# A nanobody against a bacterial YqgF/RNase H-like protein

The target is a bacterial YqgF/RNase H-like domain-containing protein, or possibly one domain of it: MILGFDPGRDKCGLAVKGKDQEISYHQVIPSDQAIATIKRLSQQFPIETIVMGNQTTSKQWQGKIREVISAPIPIVLVDERYSTLEARDRYWQMYPPKGLQRLIPQGMRQPPRPIDDIVAILLIERL

The starting binder is a 113-residue nanobody: EVQLVESGGGVVQPGGSLRLSCVASRIIVSFRPMAWYRQTPGNQRDWLATIFPDGDTIYADSVKGRFTVSRDNAKNTVYLQMNSLRPEDTALYYCRDNDNDYWGQGTLVTVSS

Backbone model:
């Protein structure tokens, strides 16, 4: 299974994708809970690879992950450019708009919640 | 709107125990991760524990083995059982809805001989 991680200052996105292409887990979590949550997910799921965006803070996050996961699970960095815009579109595919929301063009509709978990899904797909 | 009301704080001696409660309104505690934090004067809030919708739990290293988060879905309430309390556990304790950044008002725990 593959763990996707979209780190952020305040909120992080996490996702787990199985071999059947099903998303077994996706959640937005506060950043101060992210490392403990990653440890839990690595114990619950047979994680073979961790995928995260290639950002300036990526080395710091990799170090924190290595402190809590002793198994030699590879951490692969992927291009995250435009992932937030793509995640916005993906949100509405996963949760189709209802009622009057259908009248707003998709590019102008704002998801009603943070979508960092959907960014994490997209990072897995860019692997 | 959404309210989180913490209770159960008080004064306790070192080595003692307390159970904190967080009663939620206008959200369902089993549909999102719920967390406990604490804050001392002049410091940022420190994360302590989280309970997830599936009932699984995670803990900060500083409280692992001493604190237990749980919930009662019928009462829409999250609990923090605190054992082996130390003077450094003295703080204002907050319940948090992780998804929407809602916080309670806090309940004070004082650990003092």
């Amino acid at each position: 299974m593959i763990l996707g991680f979209d780190p952020g200052r305040d909120k992080c996105g996490l996702a787990v994708k199985g071999k059947d292409q099903e998303i077994s887990y996706h959640q937005v979590i506060p950043s101060d809970q992210a490392i403990a949550t990653i440890k839990r997910l690595s114990q619950q799921f047979p994680i073979e690879t961790i995928v995260m965006g290639n950002q300036t803070t990526s080395k710091q996050w990799q170090g924190k992950i290595r402190e809590v996961i002793s198994a030699p699970i590879p951490i692969v960095l992927v291009d995250e450019r435009y992932s937030t815009l793509e995640a916005r579109d993906r949100y509405w595919q996963m949760y189709p708009p209802k009622g009057l929301q259908r009248l707003i063009p998709q590019g102008m509709r704002q998801p009603p919640r943070p979508i960092d978990d959907i960014v994490a899904i997209l990072l897995i797909e860019r692997l | 709107e959404v309210q989180l009301v913490e209770s159960g704080g008080g004064v306790v001696q070192p080595g003692g125990s307390l159970r904190l409660s967080c009663v939620a309104s206008r959200i369902i505690v089993s549909f999102r991760p719920m967390a406990w934090y604490r804050q001392t004067p002049g410091n940022q809030r420190d994360w302590l524990a989280t309970i997830f919708p599936d009932g699984d739990t995670i803990y900060a290293d500083s409280v692992k083995g001493r604190f237990t988060v749980s919930r009662d879905n019928a009462k829409n309430t999250v609990y923090l059982q605190m054992n082996s309390l130390r003077p450094e556990d003295t703080a204002l304790y907050y319940c948090r809805d992780n998804d929407n950044d809602y916080w309670g008002q806090g309940t004070l725990v004082t650990v003092s001989s």

The target site combines a helical surface (D32, Q33, A36, T37, R40, Q44), strand residues (K11, Y25, Q27 to P30) and a loop (R113, P114). The binder faces it with its three CDR loops and part of its framework. Numbering runs sequentially along each chain and follows no antibody scheme.

All structures and binding outcomes here come from computer prediction, not measurement. Each round alters the parent sequence, meaning the best binder so far, and is judged against it.

## Round 1: D54→I

Is the D54→I variant a weaker or stronger partner for the target? Apparently neither, by the prediction. In CDR2, D54 only grazes target Q44, and isoleucine finds no lasting contact. The position seems too peripheral for this swap of charge for hydrocarbon to matter. The parent stays.

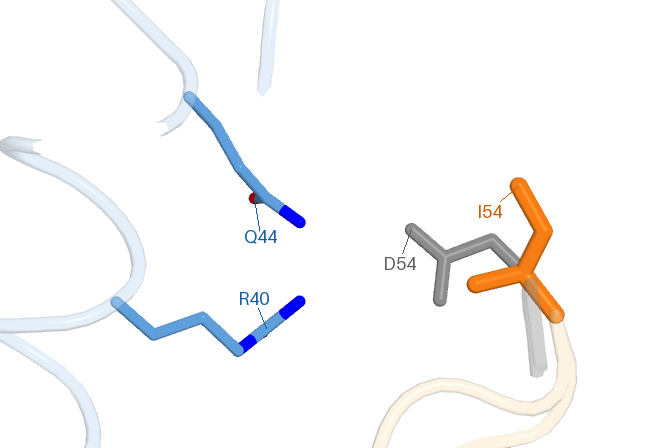
D54→I near target R40 and Q44, with the old side chain gray, the new one orange and target residues blue. Dashes in these pictures mark polar contacts in a single prediction; the text counts only contacts that most of the models share.

## Round 2: P33→L/I58→T

What does P33→L/I58→T do to binding? It is predicted to weaken it sharply. Binder P33, in CDR1, rests on target Q27, while I58, in CDR2, lies against target A36, T37 and R40. The variant has no reliable pose. Threonine may suit that helical patch poorly, but leucine could equally be responsible, and both are dropped.

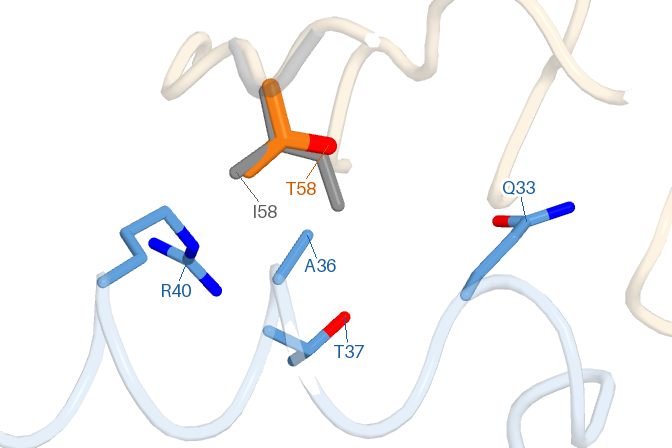
I58→T laid onto the parent's pose, with target Q33, A36, T37 and R40.

## Round 3: A35→V

Can we say what A35→V does to binding? It greatly impairs predicted binding. A35, in CDR1, hardly reaches target Q33, yet with valine the complex cannot be placed with confidence. A branched side chain may crowd the interface or the binder's own structure. We keep alanine.

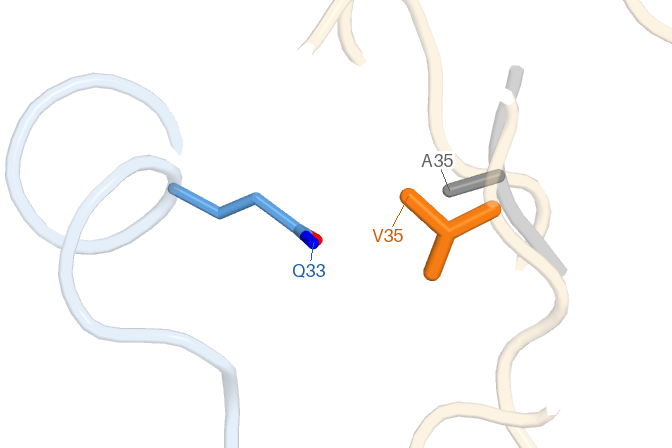
A35→V beside target Q33.

## Round 4: A35→W/T50→V/F52→L/R96→N

Would A35→W/T50→V/F52→L/R96→N tighten or loosen the grip? Loosen it greatly, the model says. Tryptophan adds bulk at binder position 35. In CDR2, valine cannot make T50's hydrogen bond to target Q33, and leucine replaces the F52 ring lying on target I29. In CDR3, asparagine shortens R96, which rests on target P30. No dependable pose emerges, blame cannot be divided, and the set is discarded.

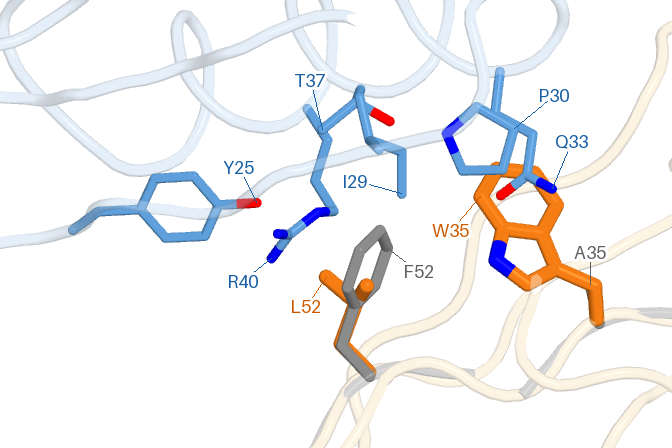
F52→L and A35→W laid onto the parent's pose, with target residues including I29, P30 and Q33.

## Round 5: F52→E

Does F52→E make a weaker or stronger partner? Much weaker, it appears from the model, which finds no convincing pose. Binder F52 covers the hydrocarbon side chain of target I29. Glutamate presumably loses that packing and brings a charge that is costly to bury. Phenylalanine remains.

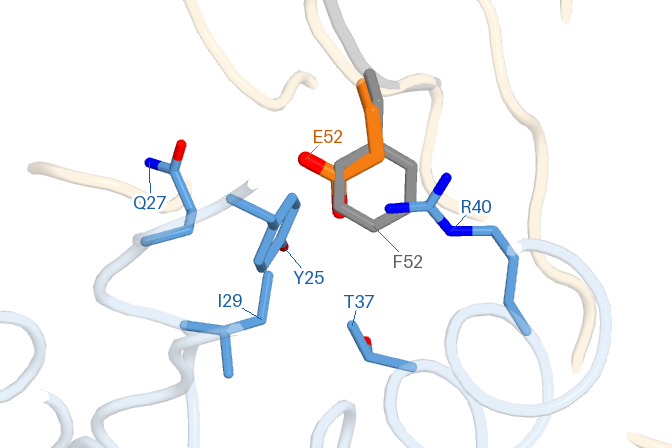
F52→E laid onto the parent's pose, with target Y25, Q27, I29, T37 and R40.

## Round 6: F31→K/P33→G/I58→D/D99→Y

What happens to binding with F31→K/P33→G/I58→D/D99→Y? It falls steeply in the prediction. In the parent, F31 of CDR1 has no steady partner, P33 meets target Q27, and D99 of CDR3 skims target K11, Q27 and V28. Aspartate at binder position 58 would put charge where isoleucine packs against the helix. That is one plausible cause, but the variant yields no trustworthy pose to inspect. None is kept.

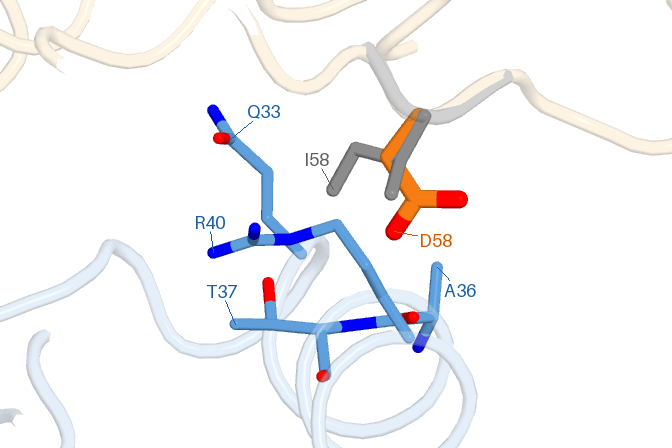
I58→D laid onto the parent's pose, with target Q33, A36, T37 and R40.

## Round 7: F31→L/P33→T/N98→D/N100→Y

How does F31→L/P33→T/N98→D/N100→Y affect binding? It severely impairs computed binding, leaving the pose uncertain. Binder F31 and N100 have no stable contacts to lose, while P33 has target Q27. N98, in CDR3, lies on target P30 and hydrogen-bonds to target Q33 and, through backbone, K11. Aspartate keeps its shape but lacks its side-chain donor, which may matter, though nothing isolates that change. The parent stands.

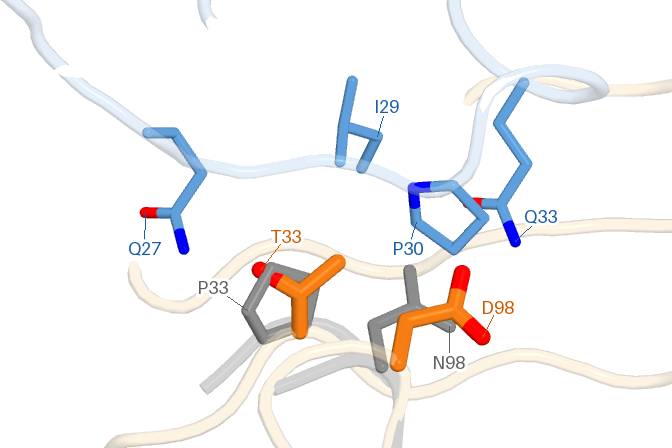
N98→D and P33→T laid onto the parent's pose, with target Q27, I29, P30 and Q33.

## Round 8: D56→G

Would D56→G tighten or loosen the hold on the target? Tighten it, according to the prediction. D56, in CDR2, packs against target R40 and forms a salt bridge with it, whereas glycine scarcely reaches R40. Losing those contacts does not explain a gain. Exposed salt bridges often contribute little, and glycine may let the loop settle: binder F52 now lies against target T37 and R40 as well as I29. This becomes the parent sequence.

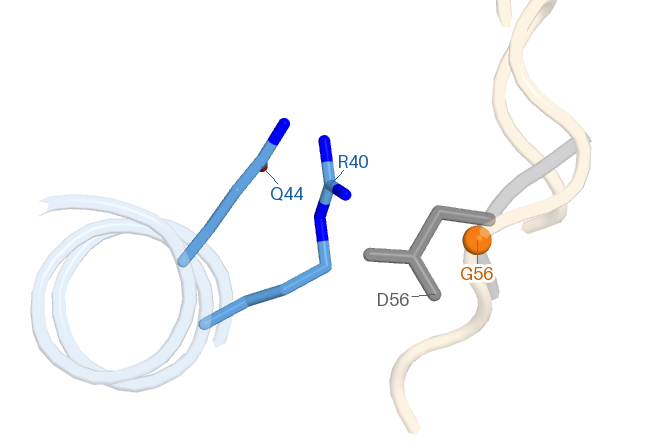
D56→G near target R40 and Q44.

## Round 9: F52→H/G56→Y

Is F52→H/G56→Y a weaker or stronger partner? Far weaker, by the calculation, with no secure pose. Histidine offers a smaller, more polar ring to the target I29, T37 and R40 surface that F52 covers, and tyrosine adds bulk where glycine only skirts R40. Either could disturb CDR2, and neither is retained.

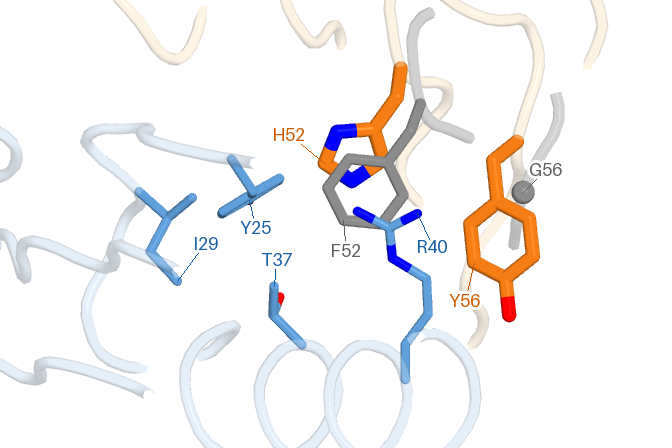
F52→H and G56→Y, with target Y25, I29, T37 and R40.

## Round 10: P33→G

What does P33→G do to binding? Nothing notable; predicted binding holds steady. Glycine gives up the proline's contact with target Q27, and binder F52 slips off target I29 and T37. The contacts do not show why these losses cost so little, but proline is evidently dispensable. With no gain, the parent keeps it.

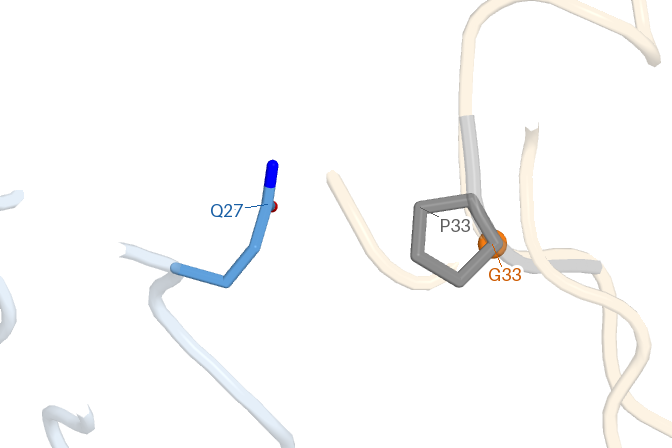
P33→G beside target Q27.

## Round 11: R96→T

Can we explain what R96→T does to binding? It impairs predicted binding heavily. The long arginine reaches target P30, while threonine makes no sustained contact. The pose shifts, and binder F52 leaves target I29. Arginine's reach probably helps seat the whole binder, so it stays.

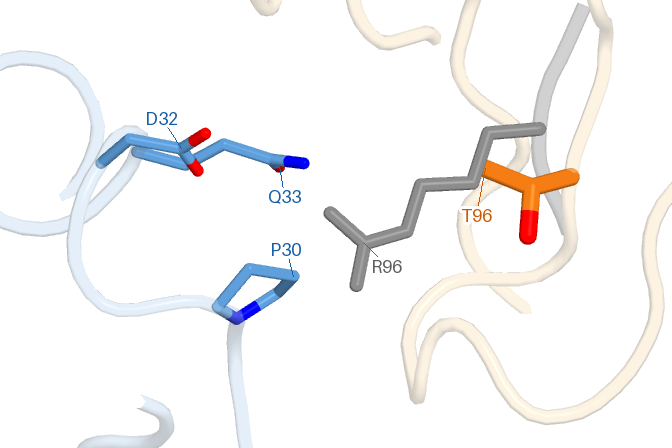
R96→T near target P30, D32 and Q33.

## Round 12: P33→G/D99→W

Would P33→G/D99→W tighten or loosen the grip? Tighten it, in the model. Binder D99 hydrogen-bonds to target Q27 in this parent; tryptophan instead spreads over target V28, R113 and P114, nonpolar and flat surfaces that suit a broad ring. G33 only brushes Q27, but binder F52 and P53 now pack there. F52 leaves target R40, and binder K64 is no longer close to the like-charged target K39.

Since P33→G alone was neutral in this same parent, tryptophan likely drives the gain, although glycine may help accommodate it. Both enter the parent sequence.

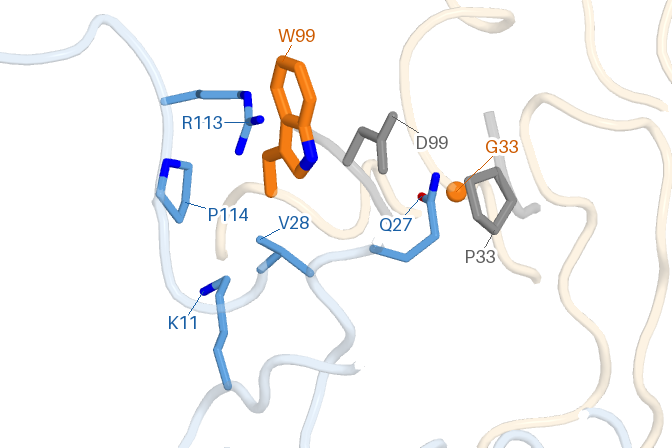
D99→W and P33→G, with target K11, Q27, V28, R113 and P114.

## Round 13: F52→W/N98→Y

Is the F52→W/N98→Y variant a weaker or stronger partner? Considerably weaker, the prediction suggests, and its placement is unresolved. Binder F52 already fits against target Q27, I29 and T37, while N98 lies on target P30 and hydrogen-bonds to Q33. Larger rings may overfill either spot. Both changes are set aside.

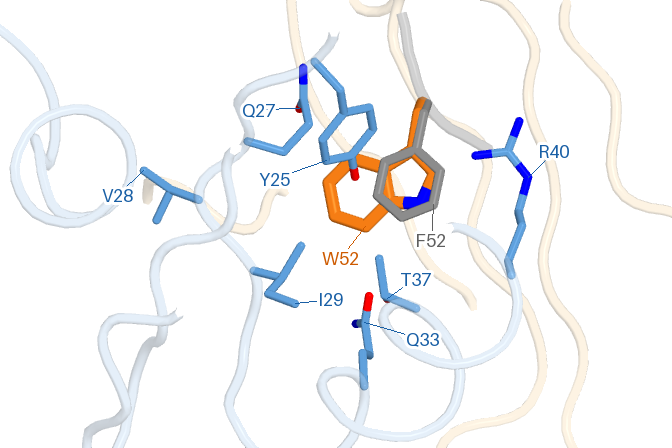
F52→W laid onto the parent's pose, with target residues including Q27, I29 and T37.

## Round 14: P53→S/R96→S

What does P53→S/R96→S do to binding? It weakens modelled binding substantially. S53 keeps little of proline's contact with target Q27. S96 escapes arginine's closeness to the positive target K11 but loses P30. Framework Y37 lets go of target D32, and binder F52 leaves Q27.

New packing of binder W47, F52 and I58 on target D32, R40 and Q33, respectively, apparently cannot compensate. The result echoes R96→T, though the proline change may contribute. The parent is unchanged.

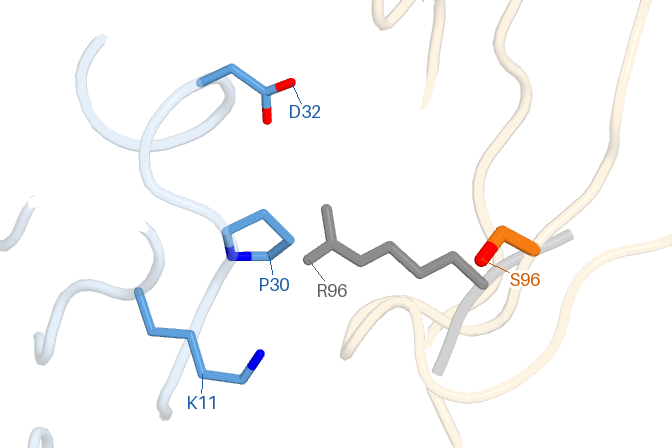
R96→S near target K11, P30 and D32.

## Round 15: G56→R/I58→M/R96→T/N98→T

How does binding respond to G56→R/I58→M/R96→T/N98→T? It is predicted to suffer badly, and no credible pose remains. Arginine at binder position 56 brings positive charge near target R40, methionine reshapes the helix contact, and the threonines shorten both residues lying on target P30. R96→T was damaging alone in an earlier parent, so we learn little about the others. All are dropped.

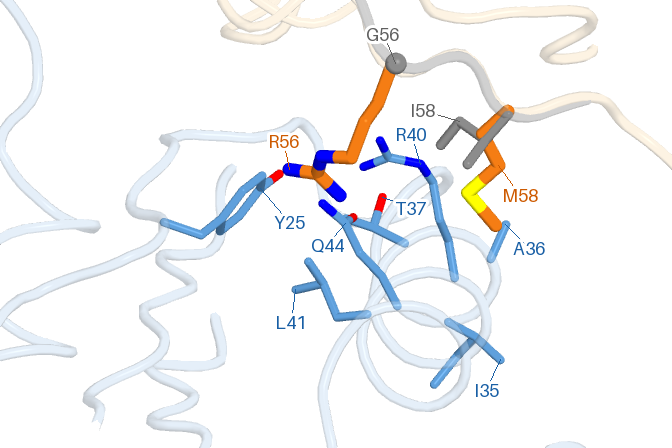
I58→M and G56→R laid onto the parent's pose, with target residues including A36, T37, R40 and Q44.

## Round 16: A35→Q

Would A35→Q tighten or loosen the hold? Loosen it drastically, by the prediction. Binder A35 only grazes target Q33, and glutamine, despite its capacity for hydrogen bonding, gives no well-defined complex. With polar glutamine faring like nonpolar valine, size looks like the problem. Alanine stays.

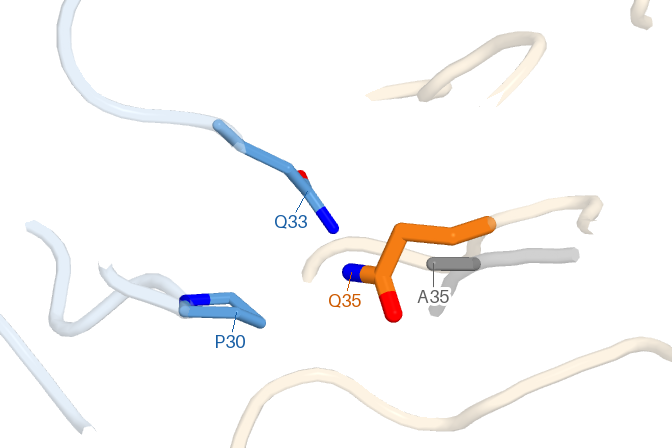
A35→Q near target P30 and Q33.

## Round 17: F31→D/G56→Q/I58→V/N100→T

Does F31→D/G56→Q/I58→V/N100→T make a weaker or stronger partner? Stronger, it appears from the computation. Q56 reaches target Q44, a contact glycine lacked, and V58 preserves isoleucine's packing on target A36, T37 and R40. Binder position 31 still has no steady partner, and position 100 still only skims target K11. The glutamine contact is the visible difference, but no change is tested alone. All four pass into the parent sequence.

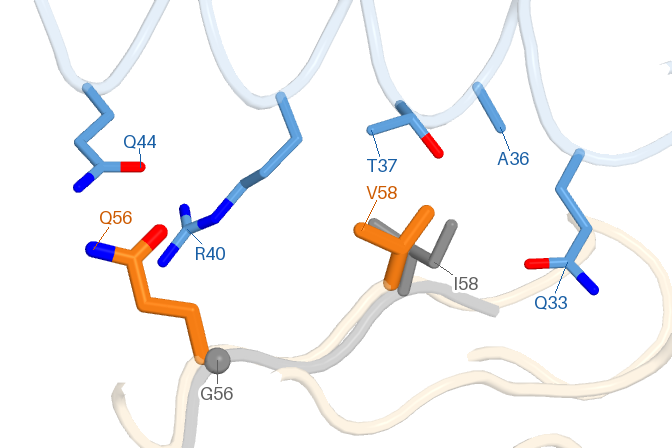
I58→V and G56→Q, with target Q33, A36, T37, R40 and Q44.

## Round 18: T50→H/N98→L

What does T50→H/N98→L do to binding? It weakens predicted binding severely, with no pose we can trust. Binder T50 and N98 both hydrogen-bond to target Q33. Leucine might still cover target P30, but its side chain cannot form that bond, and histidine is much bulkier than threonine. Disturbed bonding around Q33 is a reasonable inference. We keep the parent.

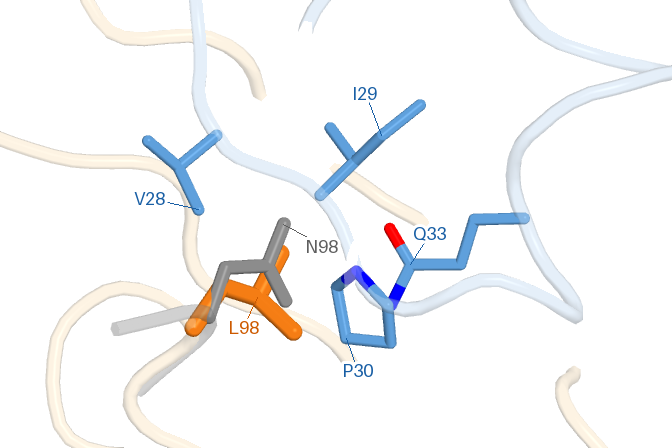
N98→L laid onto the parent's pose, with target V28, I29, P30 and Q33.

## What this target wants from a binder

The best design comes from round 17 and carries F31→D/P33→G/D56→Q/I58→V/D99→W/N100→T. Its interface is modelled with confidence, and it is predicted to bind far better than the start.

Its sequence is: EVQLVESGGGVVQPGGSLRLSCVASRIIVSDRGMAWYRQTPGNQRDWLATIFPDGQTVYADSVKGRFTVSRDNAKNTVYLQMNSLRPEDTALYYCRDNWTDYWGQGTLVTVSS

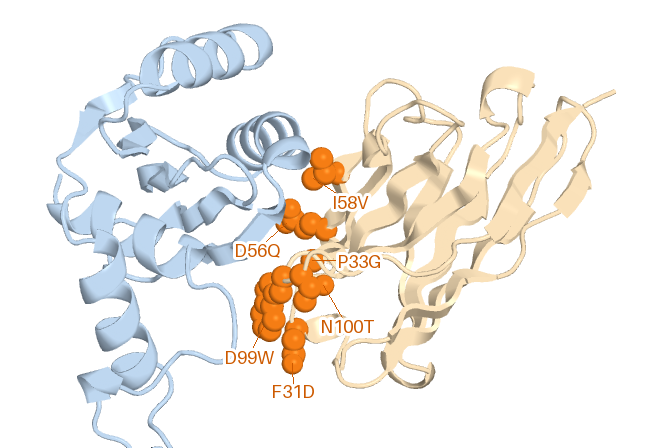
The final complex, with the target pale blue, the binder pale orange and side chains that differ from the start as orange spheres.

The predictions favor polar partners around target Q33, which hydrogen-bonds with binder Y37, T50 and N98. Y37 also engages target D32, W47 packs on target Q33 and A36, and D101 forms a salt bridge with target K11. Of these, Y37, W47 and D101 were never varied, and T50 and N98 only alongside other changes.

Around that polar centre, the predictions favor well-fitted packing. Binder position 52 suits phenylalanine against target Q27, I29 and T37, with P53 beside it on Q27. Position 58 takes isoleucine or valine against the helix, and position 99 suits tryptophan across target V28, R113 and P114. Position 96 favors the long arginine on target P30, despite the nearby positive K11. At position 56, the better designs carry uncharged glycine or glutamine and do without the salt bridge to target R40.

The clearest things to avoid, by these predictions, are enlarging binder A35, putting a negative charge at position 52 and shortening R96. Replacing the hydrogen-bonding T50 or N98 also looks risky, while positions 31, 54 and 100 appear to have more latitude.